The target is a short-chain dehydrogenase from Chitinophagaceae.

Target sequence: MTTEQIEKFLEKNAIHETPVKVSFKTRKPVVGIFITKGDYSDLKSKNFWRIVGESNLESYSKSKDMNLARIFSGSEMTKLSIL

Starting minibinder: SVEAEIARLINQGERLLTQLVEVIMKLAKAMGGRDKRLEKRLFKQTHQLNAADDKASTIAEYKQVVTDTKALIAEAEANLAKWQ

Structure prediction before any mutation:
């Protein structure tokens, strides 16, 4: 997906910290929440996105540690859907 | 246990992915695209590291991806140091 496609999806949905199912070309889907704080603008300029997976959501909510988010390339993403 | 070692390696891989992306961003700023081959290698490695959770059938395969990532980060950091 392009940066614009992903950004448009997040503008519609991301404000509510809603889990998103992210489908990929070469790996199984990831369910998580996109992080739109910190280095979001810098990463987005290269089509990179921080996603906190379901297994790390509780830890992230307590610590706000950005390292609990995993970074993915939007070029490897094929679909975003709300769960 | 084997399961615990896999979990530890996956956590290490997530931290390395953050470092890898940070190096890509620094390289782009410092070199203005002068070393596009290194940038492409770094981008490709992000895909390999992200796919390793699904693709690696053994600890050894995952360790190889981690080793390759560390080596590539070290190469990129050495190049950045030359520009300081």
């Amino acid at each position: 997906m392009t940066t614009e496609q992903i950004e448009k999806f997040l503008e519609k949905n991301a404000i509510h910290e809603t889990p998103v199912k992210v489908s990929f070309k070469t790996r199984k889907p990831v369910v998580g929440i996109f992080i739109t704080k910190g280095d979001y603008s810098d990463l987005k300029s290269k089509n990179f996105w921080r996603i906190v997976g379901e297994s790390n959501l509780e830890s992230y909510s307590k610590s706000k540690d950005m390292n609990l988010a995993r970074i993915f390339s939007g070029s490897e993403m094929t679909k975003l859907s709300i769960l | 246990s084997v399961e615990a070692e896999i979990a530890r390696l996956i956590n290490q891989g997530e931290r390395l992915l953050t470092q890898l992306v940070e190096v890509i961003m620094k390289l782009a700023k410092a070199m203005g695209g002068r070393d596009k081959r290194l940038e492409k290698r770094l981008f490709k490695q992000t895909h390999q590291l992200n796919a390793a959770d699904d693709k690696a059938s053994t600890i050894a395969e995952y360790k190889q991806v981690v080793t390759d990532t560390k080596a590539l980060i070290a190469e990129a950091e050495a190049n950045l140091a030359k520009w300081q």

All structures and binding changes described here are a computational model's predictions, not measurements.

## Design 1

Problem: What happens when the binder takes V21M and M25A in helix 1, plus T46W and L49F in helix 2?

Solution: Predicted affinity decreases sharply, and no reliable pose is found. Originally, binder V21 and T46 rest against target F48, V21 also meets target I71, and binder M25 lies against target D42 and K46. Binder L49 only grazes target R70. Larger side chains may crowd F48 while alanine gives up packing, but the effects cannot be separated.

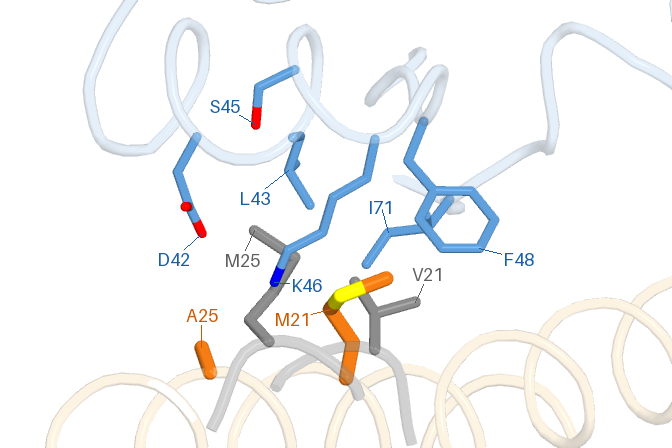
V21M and M25A near target D42, K46, F48 and I71, with old side chains gray, new ones orange and target residues blue. Throughout, dashed lines are the polar contacts of just the one model drawn; the text goes by what most predictions agree on, which may be fewer bonds.

## Design 2

Problem: How does the starting sequence fare with M25E in helix 1 and F43M in helix 2?

Solution: It is far inferior by the score and cannot be placed confidently. In the parent sequence, both residues contact target K46, and F43 also meets target F48. Charging one hydrophobic position and removing the other's ring may undermine this patch.

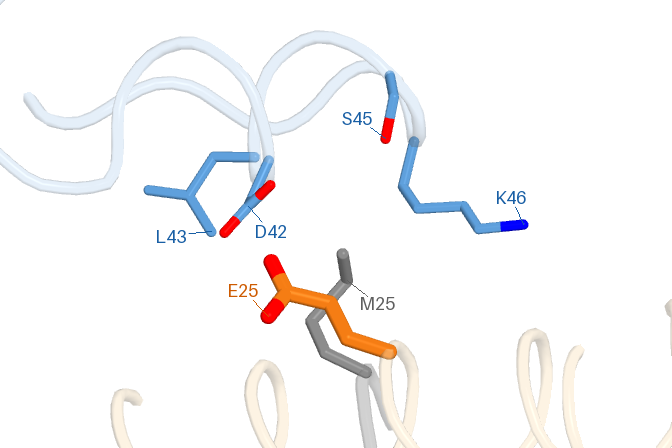
M25E beside target D42, L43, S45 and K46.

## Design 3

Problem: What do I6K in helix 1 and Q45E in helix 2 do?

Solution: Predicted affinity is about unchanged, so neither is kept. Neither position holds a steady target contact before or after. Contacts elsewhere rearrange without net benefit: binder T18 replaces L17 against target I71, for example, and binder E22 forms a salt bridge with target R50.

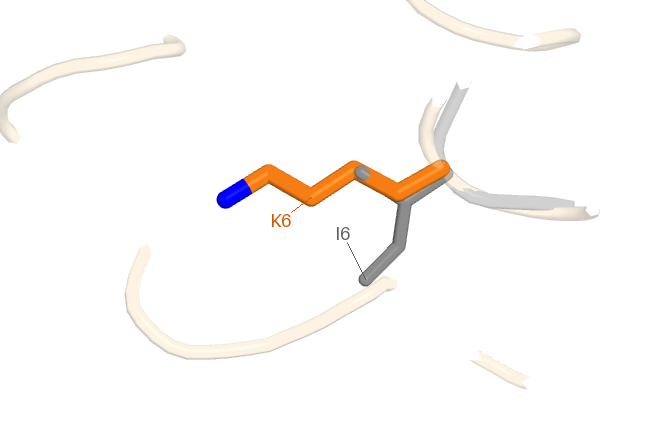
I6K, with the old binder laid onto the new pose and no target residue close enough to draw.

## Design 4

Problem: How do L17M in helix 1 and A51S in helix 2 compare with the parent sequence?

Solution: The pair is computed to be favorable and is carried forward. M17 preserves the packing against target I71. Where alanine only brushes target T26 and R27, the serine hydroxyl allows a hydrogen bond to T26, although binder N50 loses one to target R70. Either mutation could supply the gain.

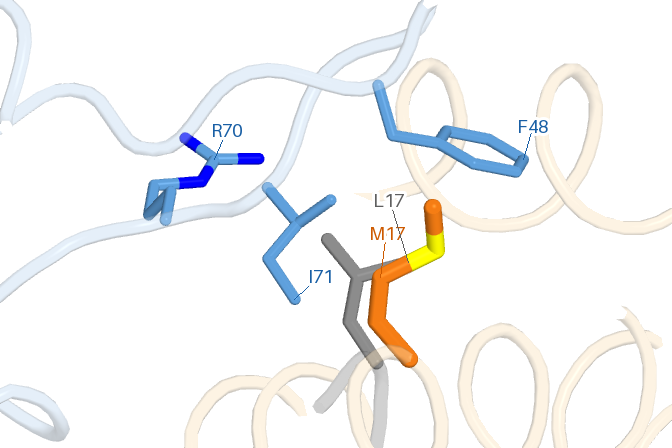
L17M near target F48, R70 and I71.

## Design 5

Problem: What follows from combining the reversal M17L with V21A, both in helix 1?

Solution: Predicted affinity decreases steeply, leaving no trustworthy pose. Both parent residues contact target I71, and V21 also touches target F48. Since the starting binder docks with L17, the likelier cause is that alanine is too small to cover this hydrophobic pair.

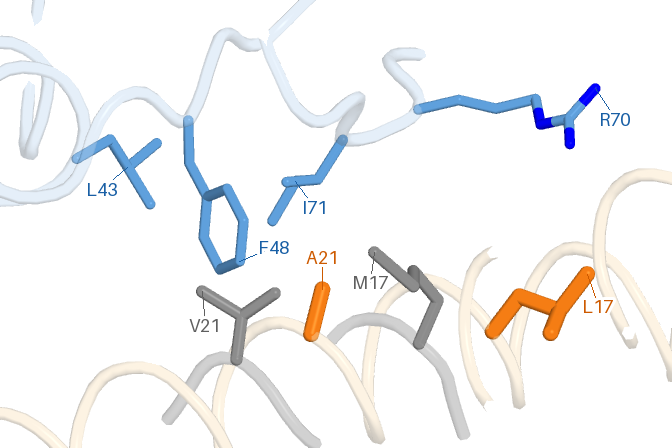
V21A and M17L near target L43, F48, R70 and I71.

## Design 6

Problem: What is the effect of R15K in helix 1?

Solution: The design is about level by the score, and the parent sequence stays. The positive charge is conserved, and neither side chain engages the target steadily in this pose.

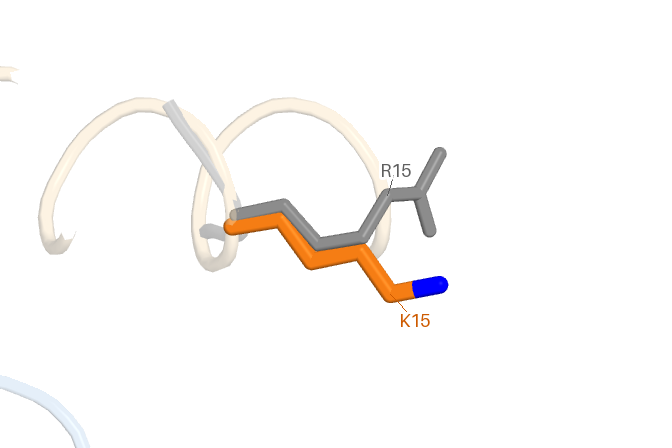
R15K, with no target residue near enough to show.

## Design 7

Problem: How does the binder respond to M25N in helix 1 and D53E in helix 2?

Solution: The combination is computed to be highly unfavorable, with no dependable placement. Asparagine is shorter and more polar than the methionine lying against target D42 and K46. Glutamate keeps the charge of binder D53, but its length could disturb the salt bridges to target R27 and R70. Either may be responsible.

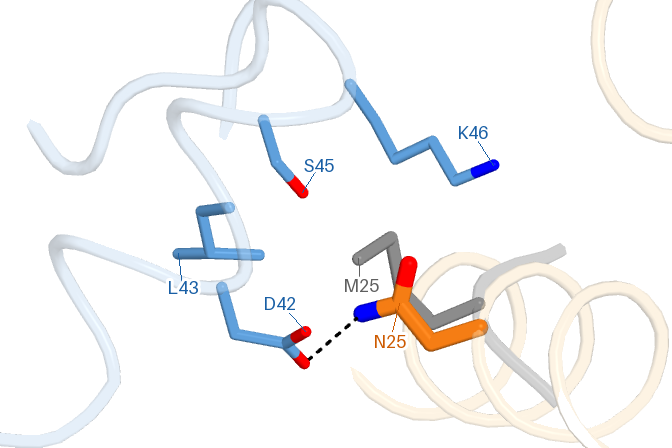
M25N beside target D42, L43, S45 and K46.

## Design 8

Problem: What results from M17F in helix 1 together with H47I in helix 2?

Solution: This design is inferior by the score. Binder F17 reaches target F72 as well as I71, but I47 loses histidine's hydrogen bond and packing with target E76. Binder I24 and T46 also leave target F48, and binder D53 loses its salt bridge to target R27. These losses plausibly outweigh the added aromatic contact.

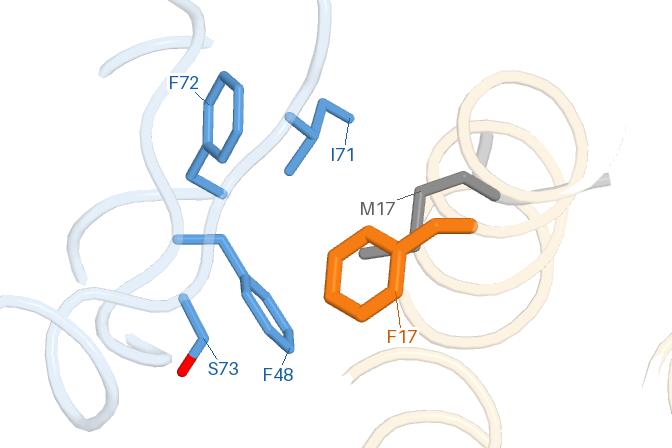
M17F near target F48, I71, F72 and S73.

## Design 9

Problem: How do V21Y and M25E, a turn apart in helix 1, affect the prediction?

Solution: Predicted affinity decreases greatly, and no convincing complex emerges. Tyrosine may be too bulky for valine's place against target F48 and I71, while glutamate would put negative charge near target D42. Neither mutation is tested alone.

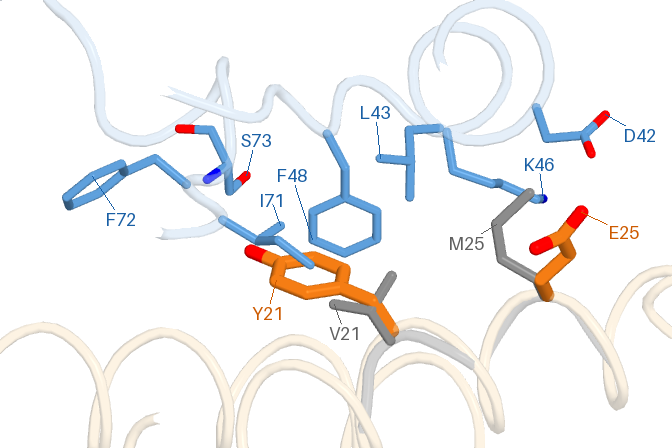
V21Y and M25E laid onto the earlier pose, near target D42, K46, F48 and I71.

## Design 10

Problem: What happens with the neighboring helix 2 mutations N50I and S51D?

Solution: The design is far superior by the score and becomes the parent sequence. Binder I50 packs against target E76, abandoning asparagine's hydrogen bonds to target R27 and I71, and D51 loses the bond to target T26. The pose shifts: binder N11 hydrogen-bonds to target R70, and binder E14 pairs with target R27 and touches F72, while some packing on target F48 and I71 disappears. The gain may come from this repositioning more than from either side chain's own contacts.

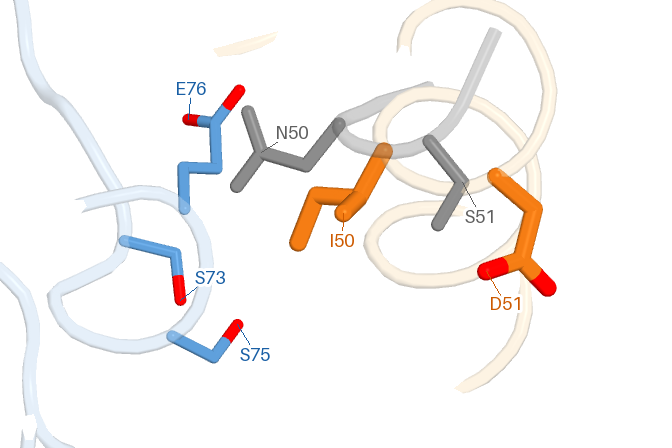
N50I and S51D near target S73, S75 and E76, with the old binder laid onto the new pose.

## Design 11

Problem: What does E22L in helix 1 do?

Solution: Predicted affinity increases, and L22 is kept. The salt bridge to target R50 goes, while contact with target I71 remains. Leucine probably suits that hydrophobic neighbor better, and an exposed salt bridge often contributes little because water competes for both charges.

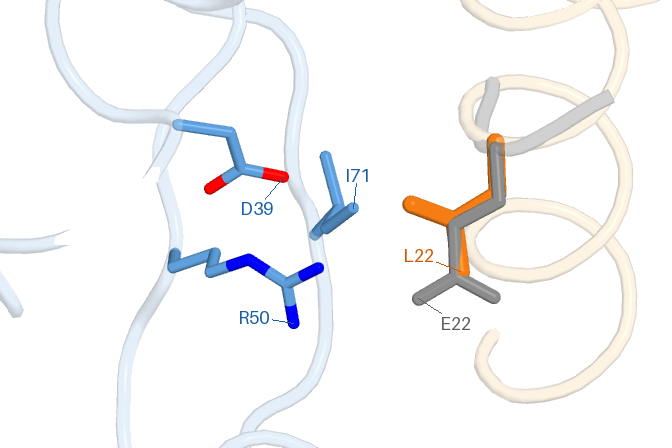
E22L near target D39, R50 and I71.

## Design 12

Problem: How does I50F in helix 2 fare on its own?

Solution: It is computed to be strongly unfavorable. The ring keeps contact with target E76 and adds target F24, R27 and F72. However, binder E14 loses its packing on R27 and F72, and binder N11 its hydrogen bond to target R70. In this setting, the ring appears to displace useful helix 1 contacts.

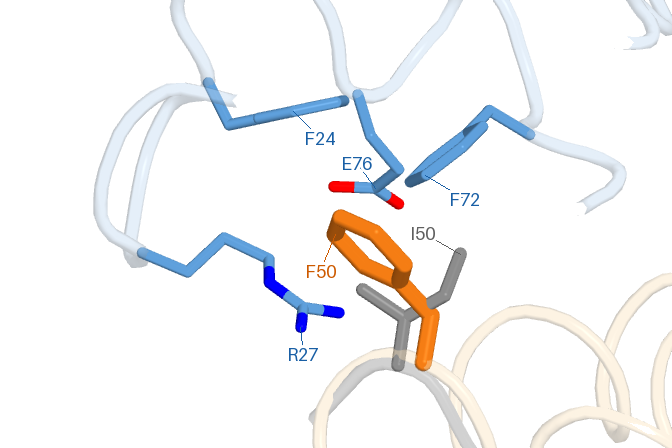
I50F among target F24, R27, F72 and E76, with the old binder laid onto the new pose.

## Design 13

Problem: What if I50F is accompanied by M25F in helix 1?

Solution: The result is far inferior to the parent sequence by the score. Binder F25 adds target F48 to methionine's contacts with D42, L43 and K46. Yet binder F50 again sits against target F24 and R27, binder E14 again loses packing, and binder D51 nears the like-charged target E76. The placement of F50 probably remains the difficulty.

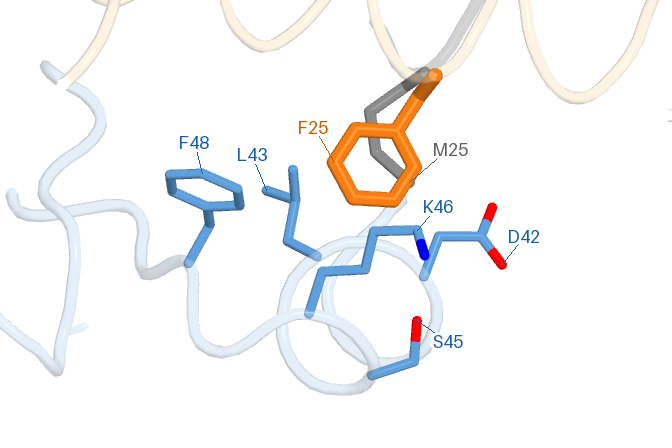
M25F beside target D42, L43, K46 and F48.

## Design 14

Problem: What comes of T46V in helix 2 and K82A in helix 3?

Solution: Predicted affinity increases, and both mutations are retained. Binder V46 packs against target F48, which threonine no longer holds in the parent sequence, and binder D54 gains a hydrogen bond to target T26. Exchanging a hydroxyl for a methyl suits an aromatic neighbor. Position 82 has no steady target contact, so T46V is the likelier contributor, though it is not isolated.

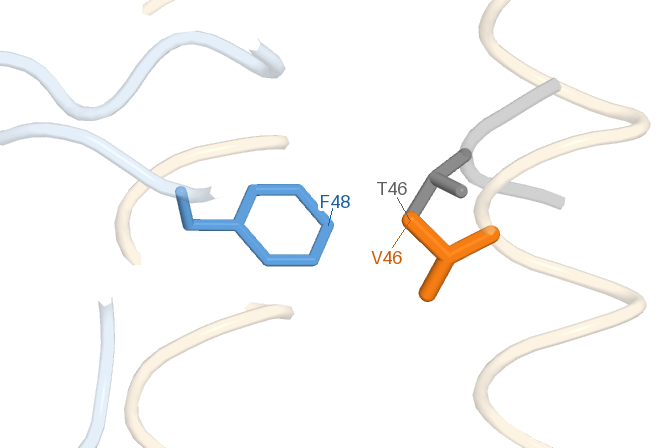
T46V beside target F48.

## Design 15

Problem: How do R15K and M25F in helix 1 combine with I50F and D53F in helix 2?

Solution: Together they are computed to be favorable, giving a new parent sequence. Binder F50 now lies against target F48, I71, F72 and S73, away from R27, and binder F25 again reaches F48. Binder F53 trades a salt bridge for packing on target R27, while K15 stays near target R70 as arginine does. F53 or the inherited V46 may redirect F50, but no single mutation can be credited.

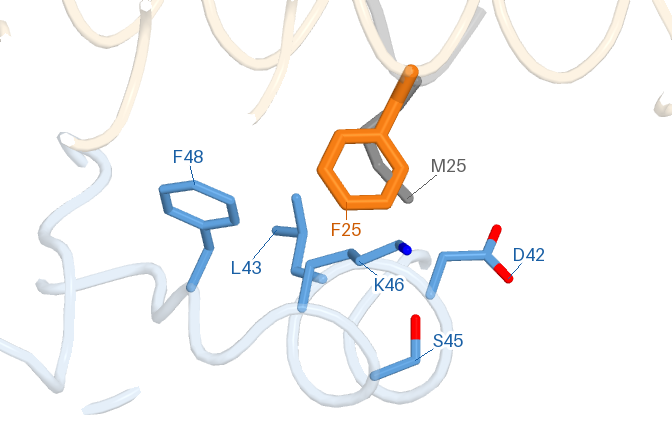
M25F with target D42, L43, S45, K46 and F48.

## Design 16

Problem: What is the effect of F53R in helix 2?

Solution: Predicted affinity decreases, so F53 stays. A ring that packs against target R27 gives way to a positive charge that probably repels it. Binder T18 also loses contact with target R70, and a new backbone hydrogen bond between binder D54 and target T26 evidently does not compensate.

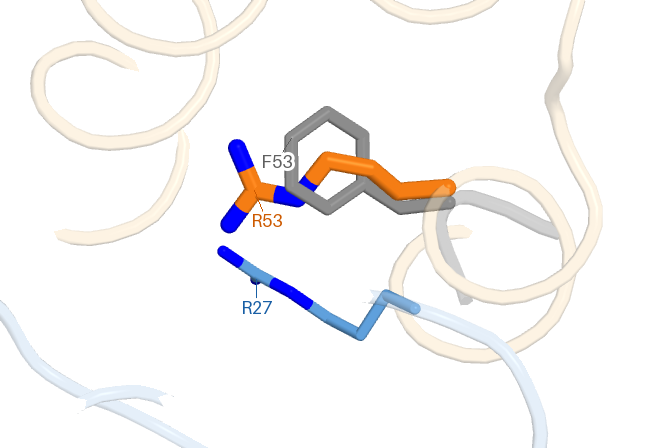
F53R beside target R27.

## What the predictions favor

Design 15 is the best overall, far superior to the start by the score, with a confidently predicted interface.

Final sequence: SVEAEIARLINQGEKLMTQLVLVIFKLAKAMGGRDKRLEKRLFKQVHQLFDAFDKASTIAEYKQVVTDTKALIAEAEANLAAWQ

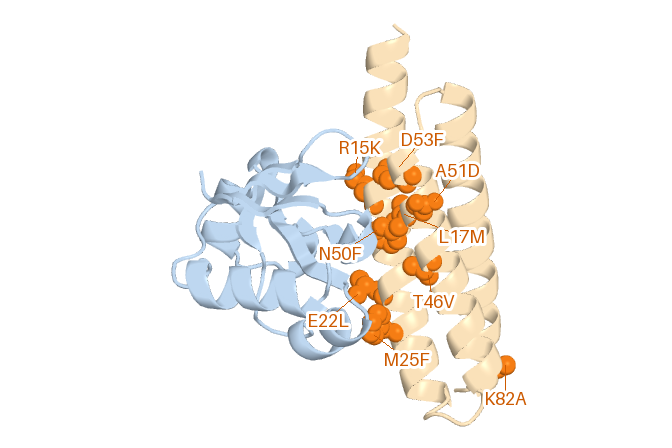
The final complex, with the target pale blue, the binder pale orange and side chains that differ from the start as orange spheres.

The predictions favor hydrophobic coverage of target F48, I71 and F72 by the binder's first two helices. Compact valines suit binder positions 21 and 46, leucine suits 22, and a large nonpolar side chain, methionine or phenylalanine, suits 25. Binder F43 and F50 complete the patch, although F50 is favored only in the combination that places it toward target F48 and I71.

Around this core, binder N11 and E14 make polar contacts with target R70, E14 and F53 engage target R27, T18 bonds to the backbone of target I71, and D54 holds the target loop at T26 and R27.

The predictions argue against arginine at binder position 53 and, less directly because those mutations come in groups, against resizing 21 or making 25 small or polar. Mutations confined to positions away from the interface change little, and added contacts are best avoided when they displace useful ones.